Fitting a helical minibinder to a DUF222 domain-containing protein

How do you cover a patch of aromatic side chains while also satisfying the charges around it? That is the problem posed by this site on a DUF222 domain-containing protein from Blastococcus sp. CT_GayMR19. Our binder has 64 residues and approaches it with two helices. Every structure and outcome here comes from computer prediction, and none from an experiment.

The target sequence: MPELARAITAGAVRLAAATAAWLRLVAEFDDRGGWHGVGINSCAHWLAWQCGMAPVTTREHVRVARALRGLPEIAAAFGTGRLSYAKVRALTRIAAPDCEAALLEFALSATASQTERFCRAWRRADGPCQMVCVRARGPSLRLVPQLGARCDCDR

The starting binder: KKLKTIVSEYKGKINALESIARASGDSDESREIVDAAFDALVEELVRSIKREIRRRRRRRRRRR

The predicted pose of the binder on its target:
């Protein structure tokens, strides 16, 4: 049983690394616009047709692939199988370059469930600023409540 | 660095909490207590990381 457990664990590492390599291809394909064609609306649409995946799955794959281009440390750990896809998917929802190292440090020693709970808490901490902070003065001029009562984004 | 130290300290607390959970058995009451403690630790960790990131942003804006 210990040898089987080790084999399963090693297999999971290889699957994660293979997923990372595949998503790097997806990101390059998306960036180069390779999916354009008659009747094709998006990279995710092309992947659903070509690779036999559900559209919700391919949209998430493309989102993660795009996010990883801006997250070199997380991408490197994913590429060596140190992070599962489930962890990477959760991290890419909140990660930015200035928090990437801390997020990676947490996720390397956490379960996927712990990582998802951490990411939810991270997003919740961002939410209290919706009543005043609609975003960094983009095209929107209205105050739009998202959730919560106040913003702590910059201060 | 500072961020790694913050994460490492809370990781130790999280691991200790998981050990307590394994020792506490399967009662719904014990599981709820452990889940609440885990959420509190995670929220504290998130606050600590965000505080350090804000501090680093202020330092960057002052550099040449």
């Amino acid at each position: 049983m210990p040898e089987l457990a080790r084999a399963i664990t090693a297999g999971a590492v290889r699957l994660a690394a293979a997923t990372a390599a595949w998503l790097r291809l997806v990101a390059e394909f998306d960036d180069r616009g390779g999916w354009h064609g008659v009747g094709i609306n998006s990279c995710a649409h092309w992947l659903a047709w070509q690779c036999g995946m559900a559209p919700v799955t391919t949209r998430e794959h493309v989102r993660v692939a795009r996010a990883l281009r801006g997250l070199p440390e997380i991408a490197a750990a994913f590429g060596t199988g140190r992070l599962s896809y489930a962890k990477v998917r959760a991290l890419t929802r909140i990660a930015a370059p200035d928090c990437e190292a801390a997020l990676l440090e947490f996720a390397l020693s956490a379960t996927a469930s712990q990582t998802e709970r951490f990411c939810r808490a991270w997003r919740r901490a961002d939410g209290p600023c919706q009543m005043v902070c609609v975003r960094a003065r983009g095209p929107s001029l209205r105050l739009v409540p998202q959730l919560g009562a106040r913003c702590d984004c910059d201060r | 660095k500072k961020l790694k130290t913050i994460v490492s300290e809370y990781k130790g607390k999280i691991n200790a909490l998981e050990s307590i959970a394994r020792a506490s058995g399967d009662s719904d009451e014990s599981r709820e207590i452990v889940d609440a403690a885990f959420d509190a630790l995670v929220e504290e960790l998130v606050r600590s990381i965000k505080r350090e990131i804000r501090r680093r942003r202020r330092r960057r804006r002052r550099r040449r």

The target's Phe106, Phe118 and Trp122 form the aromatic patch, with Arg117 and Arg124 supplying positive charge and Asp98, Glu105 and Asp126 negative charge. Each mutant is made from, and compared with, the best binder so far, which we call the working design.

We begin with I53M, which ranks about the same as the start. On the binder's second helix, Ile53 rests against the target's Asp98, Cys99 and Trp122. Methionine keeps Cys99 and Trp122, so a flexible nonpolar chain seems an adequate substitute. Isoleucine stays.

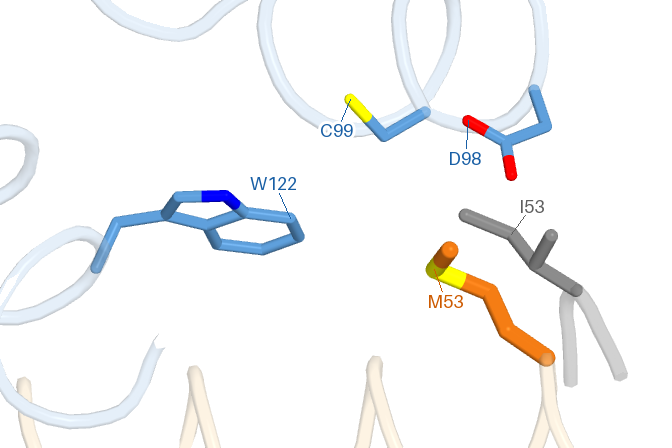
I53M beside the target's Asp98, Cys99 and Trp122, with the old side chain gray, the new one orange and target residues blue. The close-ups each come from a single predicted structure, whose polar contacts are dashed; the text goes by what most predictions agree on, which may be fewer bonds.

K4R leaves the score essentially unchanged. Lys4, on the binder's first helix, only grazes the target's Glu105, and arginine brings the same charge without engaging it further. We keep lysine.

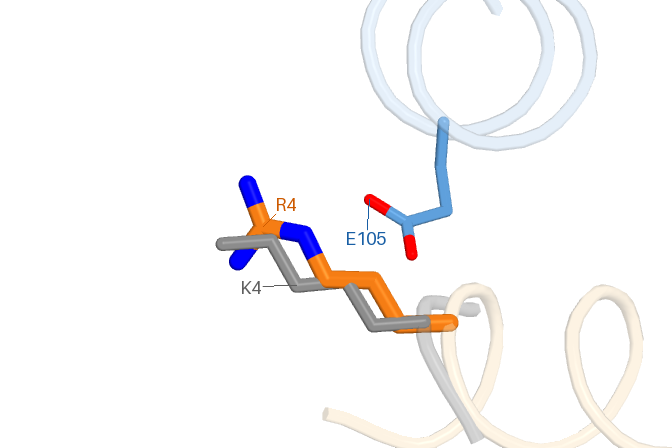
K4R near the target's Glu105.

K4R/K11E/R54S ranks worse. The binder's Lys11 lay against the target's Ser109, while Arg54 had no stable partner. The mutant cannot be placed reliably, so its contacts are unknown. Reversing a charge on the helix facing Glu105 may be unfavorable, but K11E is not tested alone.

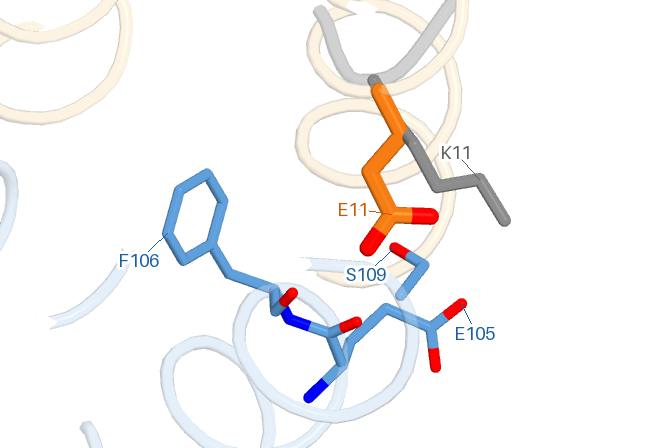
K11E, overlaid on the earlier design's pose, with the target's Glu105, Phe106 and Ser109.

With K13R, the ranking holds level. Neither side chain at this first-helix position makes lasting contact with the target, so the swap has little to act on, and we leave it behind.

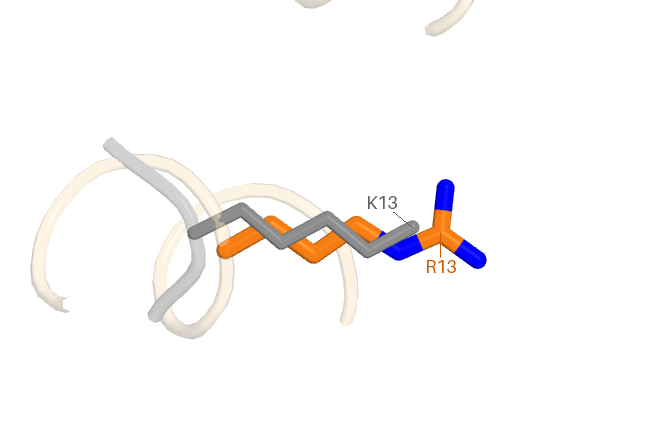
K13R, with no target residue close enough to draw.

L45E is expected to hurt. Leu45, on the binder's second helix, lies against the target's Phe106 and Phe118, and with glutamate the model finds no convincing complex. The likely reason is that a carboxylate buried against these rings would give up water and gain no compensating partner.

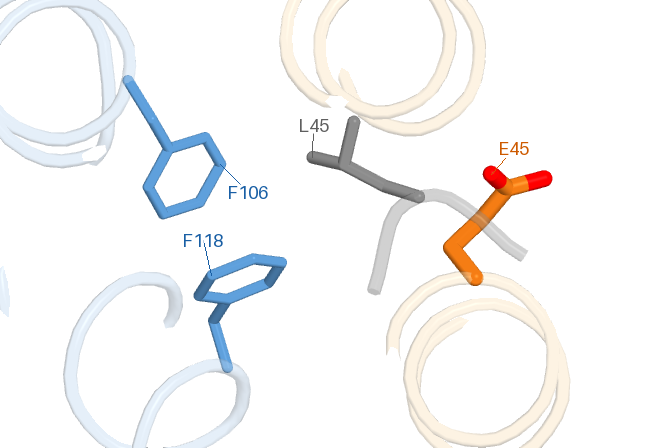
L45E with the target's Phe106 and Phe118.

F38K/L45N/V46I is inferior by the score. The binder's Phe38 covered the target's Gln114 and Arg117, Leu45 met both phenylalanines, and Val46 touched Phe118, Ala121 and Trp122. The new arrangement is uncertain. A polar residue at 45 is again suspect, though lysine beside Arg117 or extra bulk at 46 could also contribute.

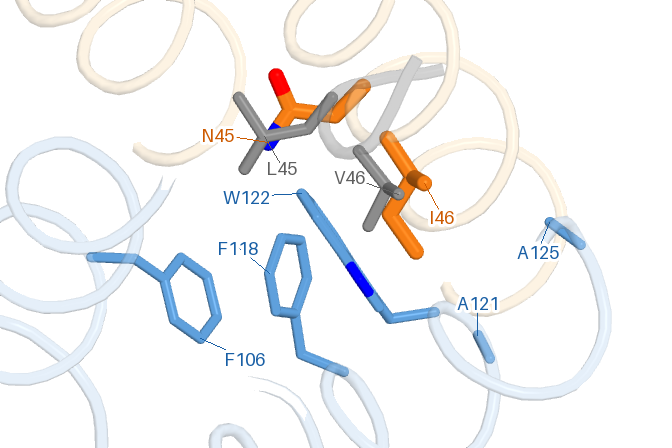
V46I and L45N among the target's Phe106, Phe118, Ala121, Trp122 and Ala125.

R54M makes no real difference to the ranking. This second-helix position holds no steady contact as arginine or methionine, which suggests its charge matters little here. Arginine remains.

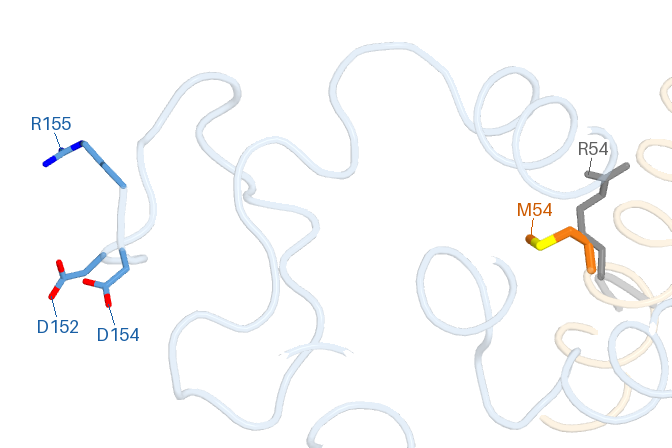
R54M with the target's Asp152, Asp154 and Arg155.

K4F/D39E/I49A is expected to be a weaker binder. Lys4 only brushed the target's Glu105, but Asp39 formed a salt bridge with Arg117, and Ile49 nestled against Ala102, Phe118 and Trp122. No dependable pose emerges. Alanine could leave a hollow over the aromatic patch, although we cannot separate that from the other mutations.

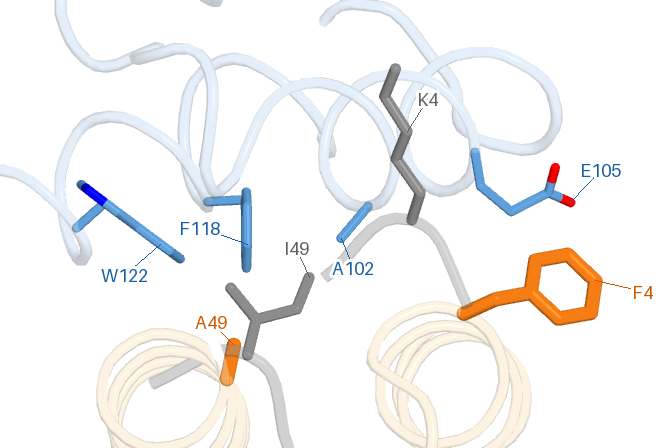
I49A and K4F with the target's Ala102, Glu105, Phe118 and Trp122.

E18D/D39W/R54E ranks worse than the working design. The binder's Glu18 hydrogen-bonded to the target's Gln114, Asp39 paired with Arg117, and Arg54 had no regular partner. Aspartate shortens the reach at 18, and tryptophan cannot make a salt bridge. Either could matter, but the predicted placement is too doubtful to tell.

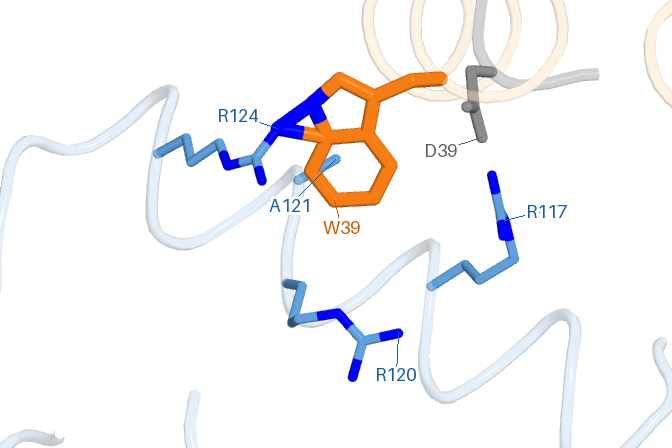
D39W with the target's Arg117, Arg120, Ala121 and Arg124.

V7I/D35E/V42L comes out about even. On the first helix, Ile7 keeps valine's contacts with the target's Glu105 and Phe106 but loses Ala102. On the second, Glu35 retains the salt bridge to Arg117 without the backbone hydrogen bond, and Leu42 adds Arg117 to valine's contact with Phe118. Gains and losses may cancel, and none of these mutations is adopted.

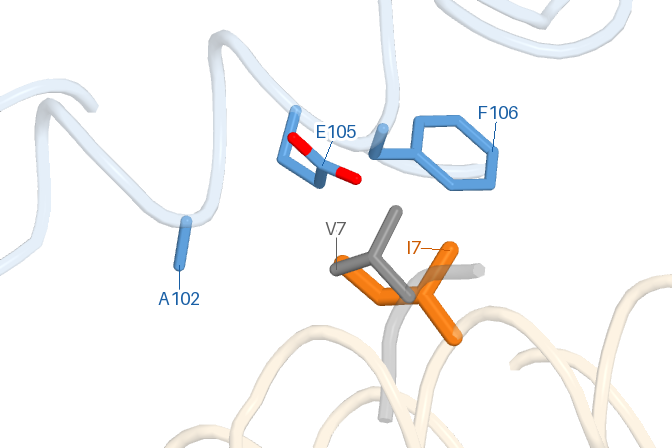
V7I with the target's Ala102, Glu105 and Phe106.

For G12P/F38Y/I53L, the score hardly moves. The binder's position 12 stays clear of the target, Tyr38 covers Gln114 and Arg117 as phenylalanine did, and Leu53 keeps Asp98, Cys99 and Trp122. Proline often disturbs a helix, yet shows no net cost in this combination. We stay with the starting sequence.

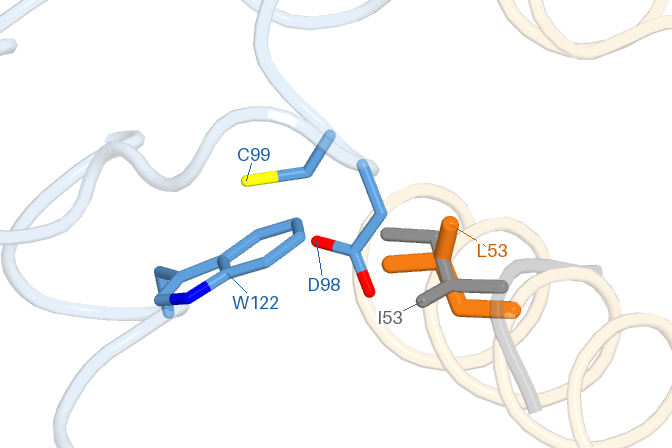
I53L with the target's Asp98, Cys99 and Trp122.

V42Y ranks far better and becomes the working design. In the middle of the second helix, Val42 touched only the target's Phe118, whereas tyrosine lies against Arg117 too. Elsewhere, the binder's Lys4 settles against Glu105 and Ile53 reaches Ala102, while Val7 and Ile49 lose Ala102 and Phe38 loses Gln114.

Remember that leucine at 42 reached the same target residues without its mutant improving, so contacts alone do not explain this gain. Plausibly, a broad, flat ring suits both the arginine's positive charge and the neighboring phenylalanine, while its hydroxyl tolerates the polar surroundings.

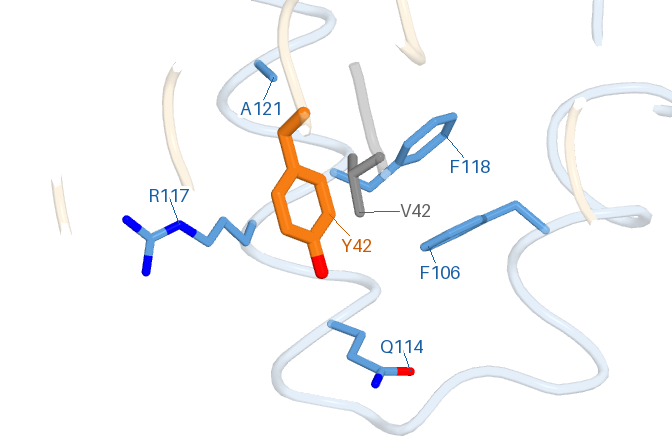
V42Y with the target's Phe106, Gln114, Arg117, Phe118 and Ala121.

F38E/R57Y/R58N is expected to hurt. Glu38 lies against the target's Arg117, as phenylalanine did, and adds a salt bridge. Farther along the helix, Tyr57 loses arginine's salt bridge with Asp98, and position 58 remains unengaged. The binder's Ile14 also slips off Phe106, and Ile53 off Ala102 and Trp122. The new charge pair apparently cannot offset the combined losses.

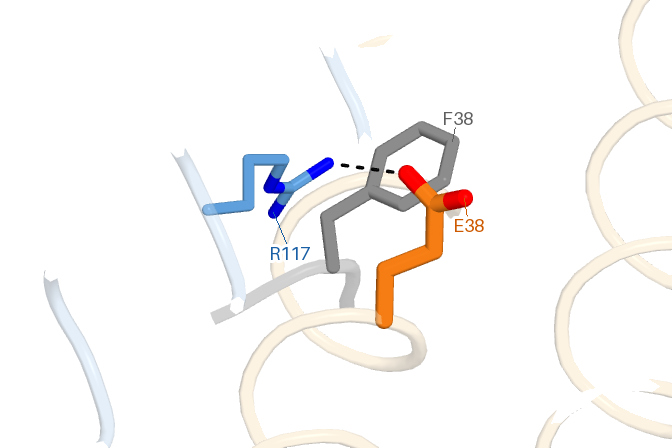
F38E beside the target's Arg117.

V7I/K11L/K50R is superior by the score, and we carry all three mutations forward. Ile7 keeps valine's contacts with the target's Glu105 and Phe106. In the Tyr42 design, Lys11 touched Phe106 and Ala110 and hydrogen-bonded to Ser109 and the Phe106 backbone. Leucine gives up those bonds and rests against Phe106 and Ser109. Arg50, like lysine, lies along Trp122 and Ala125 and pairs with Asp126.

The binder's Arg57 also draws closer to Asp98, while Ile14 leaves Phe106 and Ile53 leaves Trp122. More nonpolar cover around Phe106 may be worth the lost hydrogen bonds, but the credit belongs to the set.

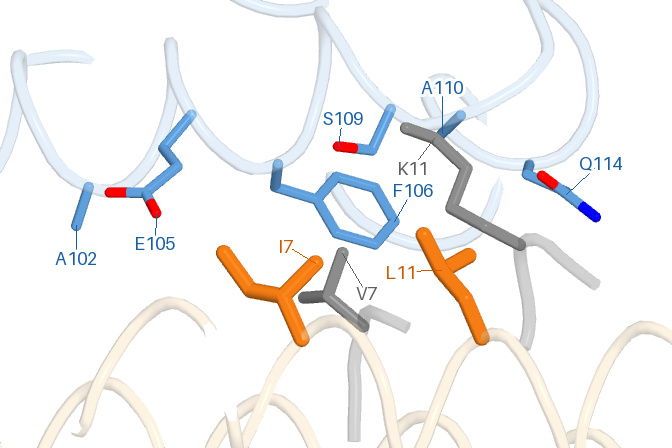
K11L and V7I with the target's Ala102, Glu105, Phe106, Ser109, Ala110 and Gln114.

L3M/K4R/E44D ranks alongside the new working design. Met3 keeps leucine's contact with the target's Ala102 but loses Glu105, Arg4 meets Glu105 more loosely than lysine did, and position 44 stays out of the interface. This end of the first helix seems to tolerate conservative swaps, and we take none forward.

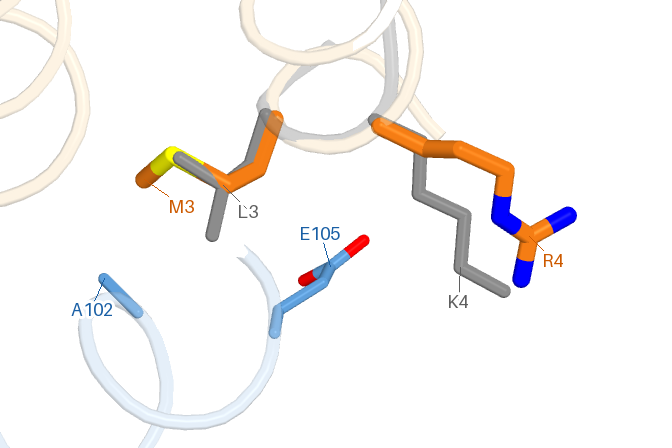
L3M and K4R with the target's Ala102 and Glu105.

D35E is expected neither to help nor to hurt. The binder's Asp35 has a backbone hydrogen bond with the target's Arg117, and glutamate trades it for a salt bridge. The exchange appears even, so aspartate stays.

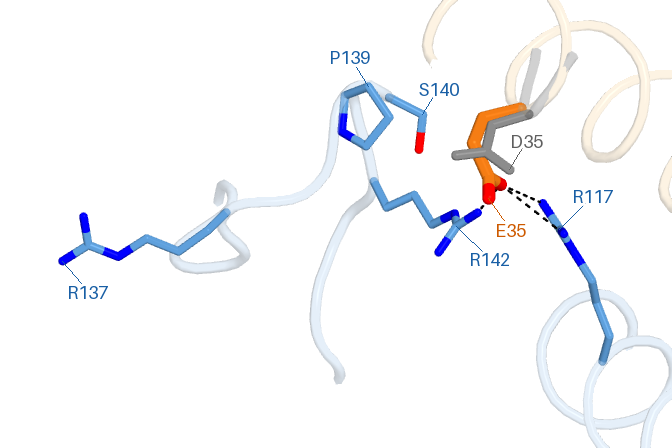
D35E with the target's Arg117, Arg137, Pro139, Ser140 and Arg142.

I53K ranks far worse. Ile53 sat against the target's Cys99 and Ala102. Lysine instead lies along Trp122, hydrogen-bonds to its backbone and pairs with Asp126. The whole binder shifts, with Leu3 and Ile7 leaving Glu105 for Trp122 and Ala102, respectively. Since methionine and leucine were tolerated earlier, we can infer that position 53 needs nonpolar character, and that the new polar bonds do not repay the displacement.

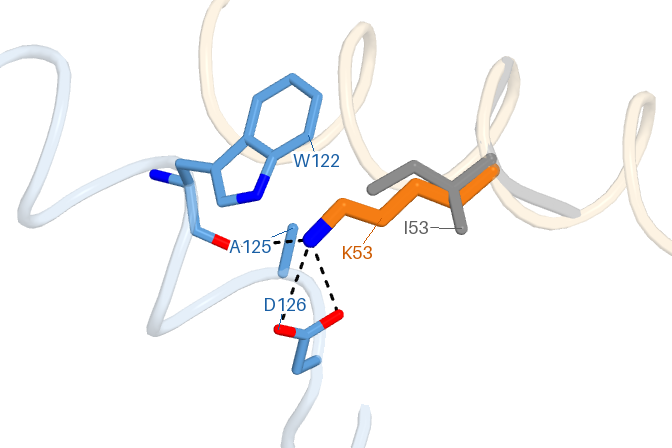
I53K, with the old binder overlaid on the new pose, and the target's Trp122, Ala125 and Asp126.

L3K/E32D/I49F is expected to be a much weaker binder. Lys3 loses leucine's hold on the target's Ala102 and Glu105, Lys4 also leaves Glu105, and position 32 has no partner before or after. Phe49 keeps isoleucine's Phe118 and Trp122 and adds Ala102, Leu103 and Phe106, while Asp39 gains a salt bridge to Arg124. Touching more is clearly no guarantee. The ring may crowd the interface, or losing Leu3 may loosen the first helix.

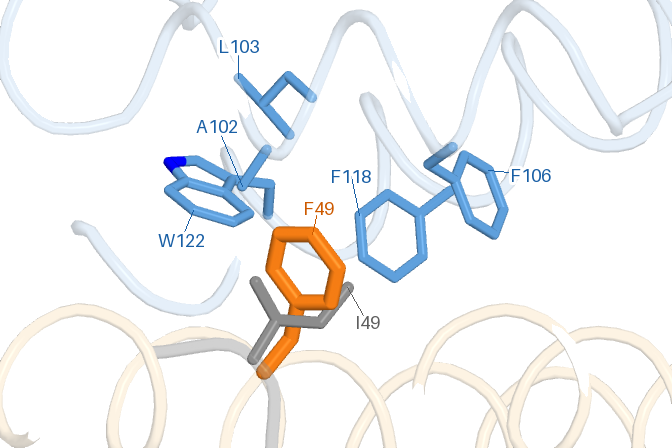
I49F among the target's Ala102, Leu103, Phe106, Phe118 and Trp122.

K4R, now on the current working design, leaves the ranking about where it is. Lysine rested against the target's Glu105, and arginine forms a salt bridge with it. Perhaps water competes too well at this edge for the pair to add much. Lysine stays.

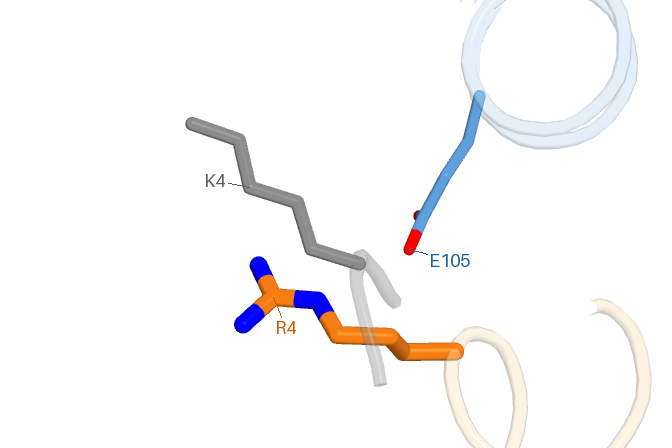
K4R with the target's Glu105.

The best design overall is therefore V7I/K11L/V42Y/K50R. It ranks far better than the start, and its interface is predicted with confidence.

Its sequence: KKLKTIISEYLGKINALESIARASGDSDESREIVDAAFDALYEELVRSIRREIRRRRRRRRRRR

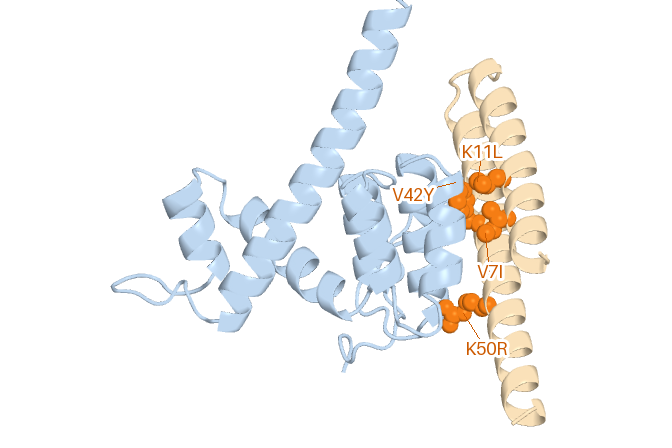
The final complex, with the target pale blue, the binder pale orange and side chains that differ from the start as orange spheres.

So what does this target want? The predictions favor a nonpolar core, with the binder's Leu45, Val46 and Ile49 covering the target's Phe106, Phe118 and Trp122, and a nonpolar residue at 53 against Cys99 and Ala102. Their clearest gain is tyrosine at 42, which in the final design spans Gln114, Arg117 and Phe118. On the first helix, they favor aliphatic side chains at 3, 7 and 11 along the target's stretch from Ala102 to Ser109, though Ile7 and Leu11 improve the score only as a set with Arg50.

Around that core, the preferred design matches its partners. The binder's Asp35, Phe38 and Asp39 meet Arg117, Asn15 and Glu18 hydrogen-bond to Gln114, and Arg50 and Arg57 pair with Asp126 and Asp98. Conservative swaps at 4, 13 and 35 change little.

The predictions argue most directly against burying a charge, as with glutamate at 45 or lysine at 53. Less certainly, because other mutations came along, they discourage shrinking or enlarging Ile49, charging position 3, and giving up the charge pairs at 39 and 57. Above all, they favor preserving the nonpolar fit over trading it for another salt bridge.